A helical minibinder against a Flammeovirga transposase domain

The binder covers a mostly helical surface on a transposase IS200-like domain-containing protein from Flammeovirga. Two stretches of the target chain meet there, mixing hydrophobic side chains with amides and charged groups. Every structure here is modelled, and whether a change helps or hurts binding is a computed prediction that no experiment has checked.

Target: MTKSNNNLWVHVVWNTKYSREYFNQSLWKNYLNKLFFEISDEYKIQLYVVNGYTNHVHALIRLRGTQNIAAIVKYLKGKSSKMINEELGINHFNWQNGYYSCSVSPDRVKKVENYILNQWTKHSNQKLKDELKYFAFEDF

Starting binder, 91 residues: MSPEEAFRRLMELRRELWRAIRRGDQRRHRRILREIVRLLKAAGLNIPVALLFEAEGDDEELLRLLEAYAENHPSLREVFRRGRRAIRRIR

Structure prediction before any mutation:
């Protein structure tokens, strides 16, 4: 039983170790997207949308009142790293330590969703370096 | 295993992979990926599995991508040349 109605949204970004380019659009469409949704179902994470580019991941998550973002990201990164090593054979695949997170006001959720869904279009229209700089985990 | 046999088996597994993807058969999809990883390891083929997702089942386009990849990997050049000839002899 819960009396709370939590409307807490978080945009999360993390990248591959050393920003190595492992992924392509077809791999995202046919494997990675489904992988992250499966992990989310297993750990009861309210994953709204996930996408990414050659070397990073964007996720839009609605927080349950009993969850914290650090634990959610740990599950997503840890389980996916294991599956990527096993199923894609990328020897020594690791995510970079850390992640970016920012709250999203409820009226901006749709705009953030569209930004995430259009990763392959947006990177063709803007410098990848500028996006990674914005999300570059400034507390490193 | 011979380079020709390994390459022929890889192309067969990739076709099965795309059939599983198109059917939404996640369990078979993941099983085939693991089999591909085992084949590449056993054959000593250092091919990124992500390249197998390019071309979406077009064998000739995949062969072109693999040949471009091999240009910087001399050990793979000969394997691809032999494998490509073996595939064309069957076709």
């Amino acid at each position: 039983m819960t009396k709370s109605n939590n409307n807490l949204w978080v945009h999360v970004v993390w990248n591959t170790k050393y920003s190595r380019e492992y992924f392509n659009q077809s791999l995202w469409k046919n494997y990675l997207n489904k992988l992250f949704f499966e992990i989310s179902d297993e750990y009861k994470i309210q994953l709204y949308v996930v996408n990414g580019y050659t070397n990073h991941v964007h996720a839009l998550i609605r927080l349950r009142g009993t969850q914290n973002i650090a634990a959610i990201v740990k599950y997503l990164k840890g389980k996916s790293s294991k599956m990527i090593n096993e199923e894609l054979g990328i020897n020594h695949f690791n995510w970079q330590n850390g992640y970016y997170s920012c709250s999203v006001s409820p009226d901006r959720v749709k705009k953030v969703e569209n930004y995430i869904l259009n990763q392959w279009t947006k990177h063709s229209n803007q410098k990848l370096k500028d996006e990674l700089k914005y999300f570059a985990f400034e507390d490193f | 295993m011979s380079p020709e046999e390994a390459f022929r088996r890889l192309m067969e597994l990739r076709r099965e992979l795309w059939r599983a993807i198109r059917r939404g058969d996640q369990r078979r999809h993941r099983r085939i990926l693991r089999e591909i990883v085992r084949l590449l390891k056993a054959a000593g083929l250092n091919i990124p599995v992500a390249l197998l997702f390019e071309a979406e089942g077009d064998d000739e386009e995949l062969l072109r991508l693999l040949e471009a990849y091999a240009e910087n990997h001399p050990s793979l050049r000969e394997v691809f040349r032999r494998g490509r000839r073996a595939i064309r002899r069957i076709r």

One stretch runs from target N24 to E38, the other around target E87 and L88. The binder meets them with its first three helices and the following loop. All changes are in the binder, and target residues are identified as such.

The first mutant combines W18F, Q26A, H29A and E78S. W18 rests against target N30, Q26 grazes target K34 and E38, H29 brushes target N30 and Y31, and E78 has no steady partner. It ranks far worse than the start, with no reliable binding pose. Shrinking several interface side chains together may leave too little surface to seat the binder.

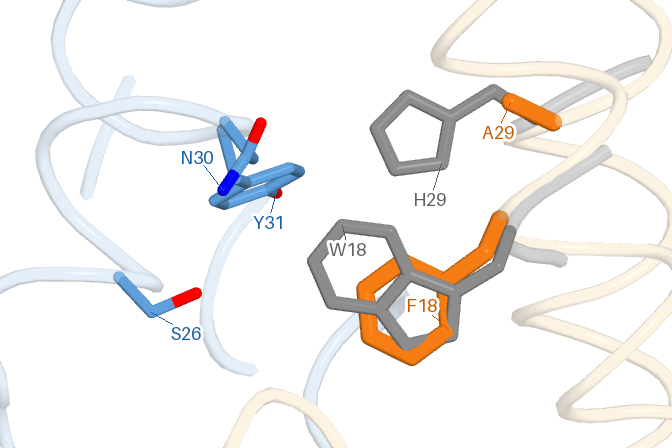
H29A and W18F, overlaid on the earlier pose near target S26, N30 and Y31, with old side chains gray, new ones orange and target residues blue. These views use one predicted model apiece and draw its polar contacts as dashes; a bond that most other predictions lack is treated as absent in the text.

H29Y, R34A and E54R come next. H29 lies lightly against target N30 and Y31, R34 forms a salt bridge with target E87, and E54 hydrogen-bonds to target N24. Computed binding drops steeply, and the model cannot place the binder with confidence. Alanine cannot keep the salt bridge and arginine cannot accept a hydrogen bond as glutamate does, so either could contribute.

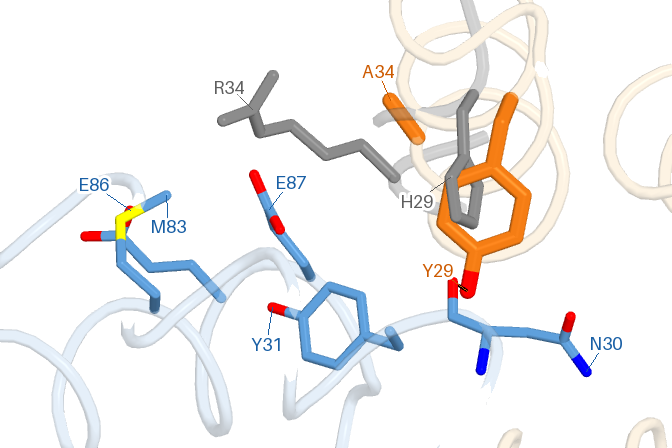
H29Y and R34A near target N30, Y31, M83, E86 and E87.

A55G alters a loop residue with no lasting target contact. It outperforms the start in silico and is carried forward. G55 makes no steady contact either, so contacts do not explain the gain. Glycine's backbone freedom may help the loop settle beside F53 and E54.

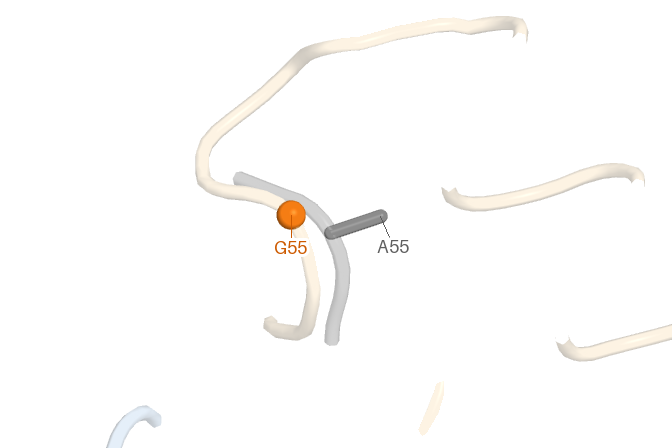
A55G, with no target residue close enough to draw.

Q26N, K41R and L62G are added to this design. Q26 only skims target K34 and E38, K41 skims target N91, and L62 has no steady partner. The set is predicted to strengthen binding and becomes the best design so far. N26 now hydrogen-bonds to target E38 and R41 to target N91, while R34 gains a salt bridge with target E86. The shorter amide and the far-reaching guanidinium plausibly suit these polar partners, though the credit cannot be divided.

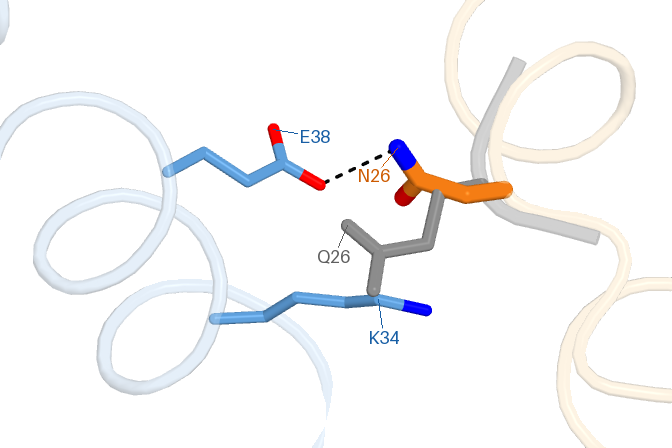
Q26N near target K34 and E38.

Another mutant carries I21V, R34E, R41W and L51A. I21 sits against target N30, R34 pairs with target E86 and E87, R41 bonds to target N91, and L51 grazes target N24. By the model it is much less likely to bind, and no dependable pose emerges. Repulsion is a reasonable suspect, since E34 would face the glutamates that arginine attracted.

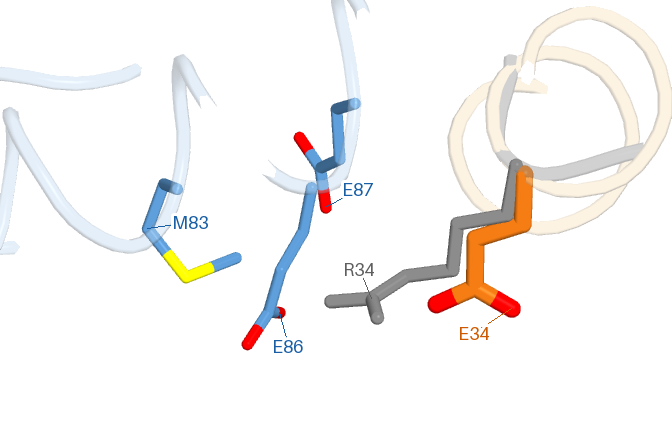
R34E, overlaid on the earlier pose near target M83, E86 and E87.

R41K is tested with E61A and V79S. Of the old residues, only R41 has a steady contact, its hydrogen bond to target N91. The mutant ranks worse than the best design so far. None of the new residues holds on to the target. Lysine keeps the charge, which suggests that arginine's reach and hydrogen-bonding geometry matter more here.

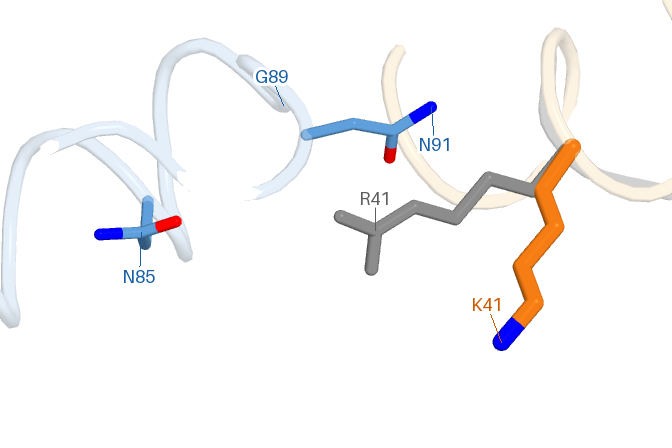
R41K near target N85, G89 and N91.

I21M, V37I, V49K and E54K are made together. I21 contacts target N30, V37 nestles against target E87, L88 and G89, V49 meets target L88, and E54 bonds to target N24. The mutant underperforms badly in silico, leaving its placement uncertain. K49 would put a charge against a leucine, and K54 gives up a hydrogen-bond acceptor; both are plausible costs.

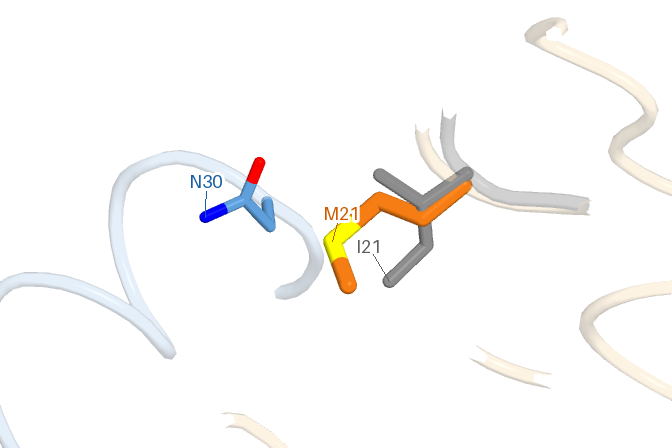
I21M, overlaid on the earlier pose near target N30.

V37Y, R41I and V49L replace the two valines around target L88 and the arginine bonded to target N91. Computed binding falls sharply, with no trustworthy pose. The larger side chains may crowd L88, and isoleucine cannot supply the hydrogen bond.

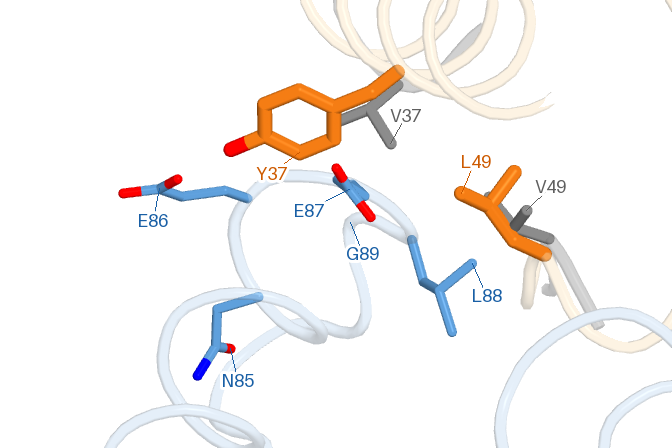
V37Y and V49L near target N85, E86, E87, L88 and G89.

The next mutant has H29Q, N46D, E61A and L65A. H29 makes glancing contact with target N30 and Y31, while the others have no steady partners. It ranks better, and all four changes are kept. Q29 hydrogen-bonds to target K34 and the backbone of target N30, and N26 now bonds to K34 as well. A flexible amide that both donates and accepts seems well suited here, although the accompanying changes may contribute.

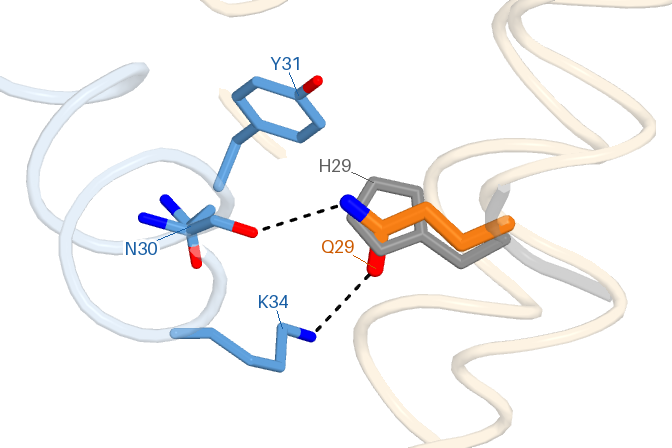
H29Q near target N30, Y31 and K34.

I21K, Q29R, R30E and L33S follow. I21 and Q29 meet target N30, Q29 also bonds to target K34, R30 bridges target E38 and E87, and L33 lies against target Y31 and E87. Predicted binding weakens greatly, and the model settles on no convincing pose. R29 and E30 would each face like charges, while serine would remove most of a hydrophobic contact.

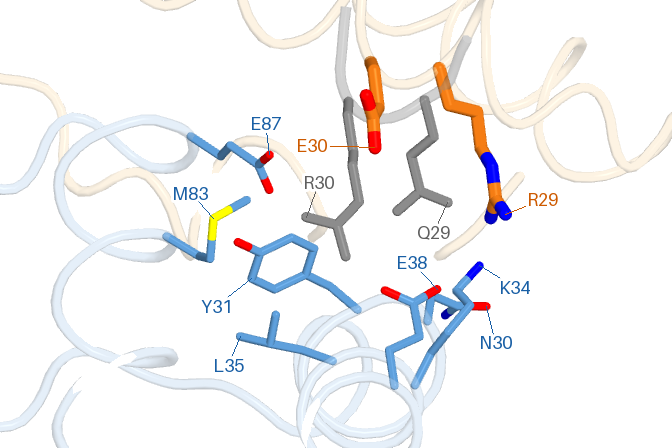
R30E and Q29R, overlaid on the earlier pose near target N30, Y31, K34, L35, E38, M83 and E87.

Q29M, R41M and F53M place methionine at three sites. Q29 bonds to target N30 and K34, R41 to target N91, and F53 spreads across target S26, L27, N30 and Y31. This mutant ranks far worse. M29 and M41 lose the hydrogen bonds, and E54 no longer nestles against target N24. M53 keeps a backbone hydrogen bond to target S26 and still touches L27, but loses N30 and Y31. Methionine apparently replaces neither the polar groups nor the broad ring.

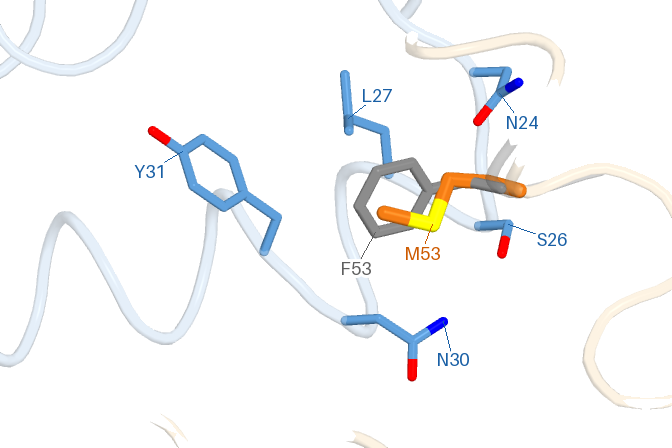
F53M near target N24, S26, L27, N30 and Y31.

V49F, F53T and E56Y are then combined. V49 touches target L88, F53 covers the patch around target L27 and Y31, and E56 by now forms a salt bridge with target K29. The model finds binding far less likely and offers no secure pose. The mutant may add bulk where space is tight while removing it where coverage is needed, and it forfeits the charge pair.

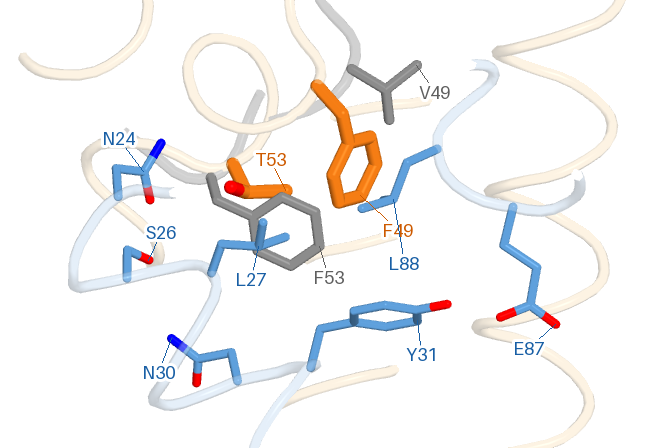
F53T and V49F, overlaid on the earlier pose near target N24, S26, L27, N30, Y31, E87 and L88.

V49Y alone changes the valine beside target L88. Computed binding goes down by a wide margin. Y49 still touches L88, but E54 loses its close fit against target N24. The ring may displace the third helix and its loop. A need for a compact, nonpolar residue would also fit the mutants carrying lysine, leucine or phenylalanine here.

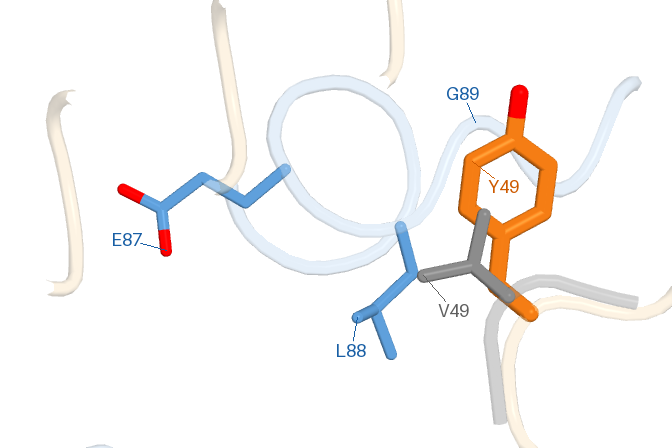
V49Y near target E87, L88 and G89.

R34Q, V37Y, E54I and E56M affect both sides of the site. R34 pairs with target E86 and E87, V37 adjoins target L88, E54 bonds to target N24, and E56 pairs with target K29. The mutant underperforms heavily in silico, without a credible pose. Lost salt bridges, a lost hydrogen bond and crowding by tyrosine could all play a part.

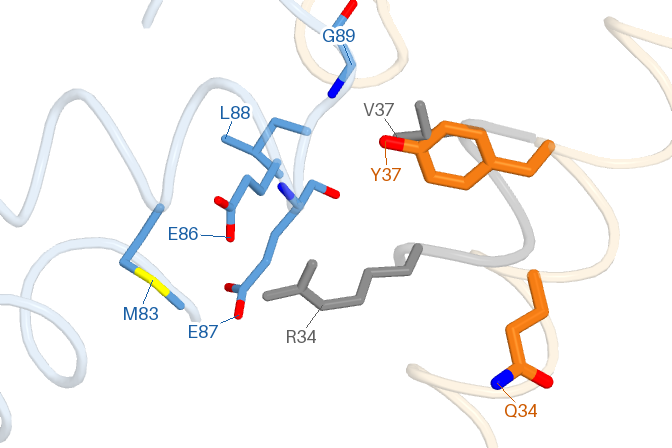
V37Y and R34Q near target M83, E86, E87, L88 and G89.

E12K, W18F, N26A and R41K form another set. E12 has no steady partner, W18 leans on target N30, N26 bonds to target K34, and R41 to target N91. It is predicted to weaken binding. F18 only brushes target S26 and N30, A26 and K41 make no lasting contact, and Q29 loses its bond to target K34. New hydrogen bonds from E56 to target S26 and N30 apparently do not compensate.

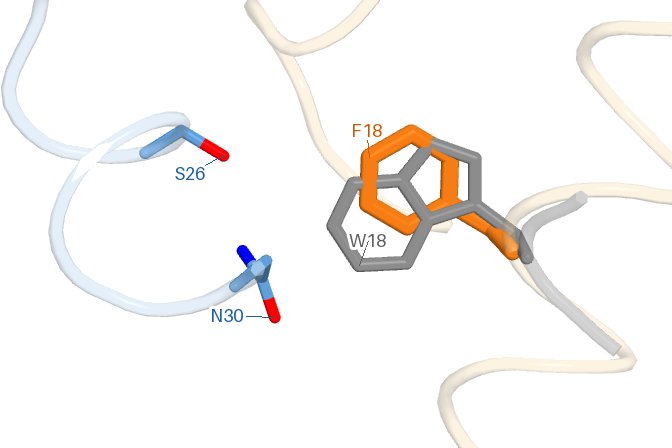
W18F near target S26 and N30.

L33E, by itself, replaces the leucine lying against target Y31 and E87. It ranks far worse, and the binder's position becomes uncertain. A carboxylate here would probably shed water at a cost and repel E87. A need for hydrophobic contact would also fit the earlier mutant with serine.

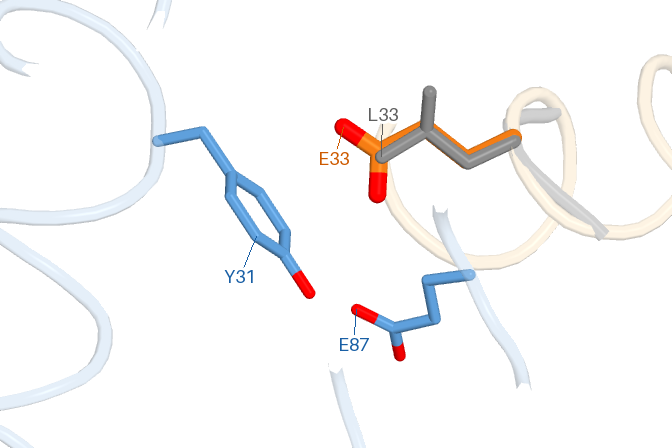
L33E, overlaid on the earlier pose near target Y31 and E87.

The best design overall carries Q26N, H29Q, K41R, N46D, A55G, E61A, L62G and L65A. It ranks far better than the start, and its interface is predicted with confidence.

Final binder: MSPEEAFRRLMELRRELWRAIRRGDNRRQRRILREIVRLLRAAGLDIPVALLFEGEGDDEAGLRALEAYAENHPSLREVFRRGRRAIRRIR

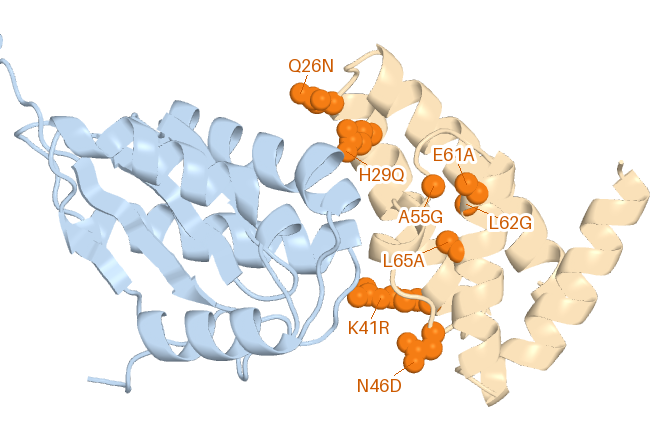
The final complex, with the target pale blue, the binder pale orange and side chains that differ from the start as orange spheres.

The predictions favor a closely fitted hydrophobic center: binder L33 against target Y31, compact valines at 37 and 49 around target L88, and F53 across target L27 and Y31, with W18 and I21 covering target N30. Around it they favor arginines at binder positions 30 and 34 facing target E38, E86 and E87, amides at 26 and 29 for target K34, arginine at 41 for target N91, and glutamates at 54 and 56 for target N24 and K29. Single changes support glycine at binder position 55 and warn against an acid at 33 or tyrosine at 49. Grouped changes, less decisively, argue against reversing charges, removing hydrogen-bonding groups, crowding target L88 or giving up the ring at binder position 53.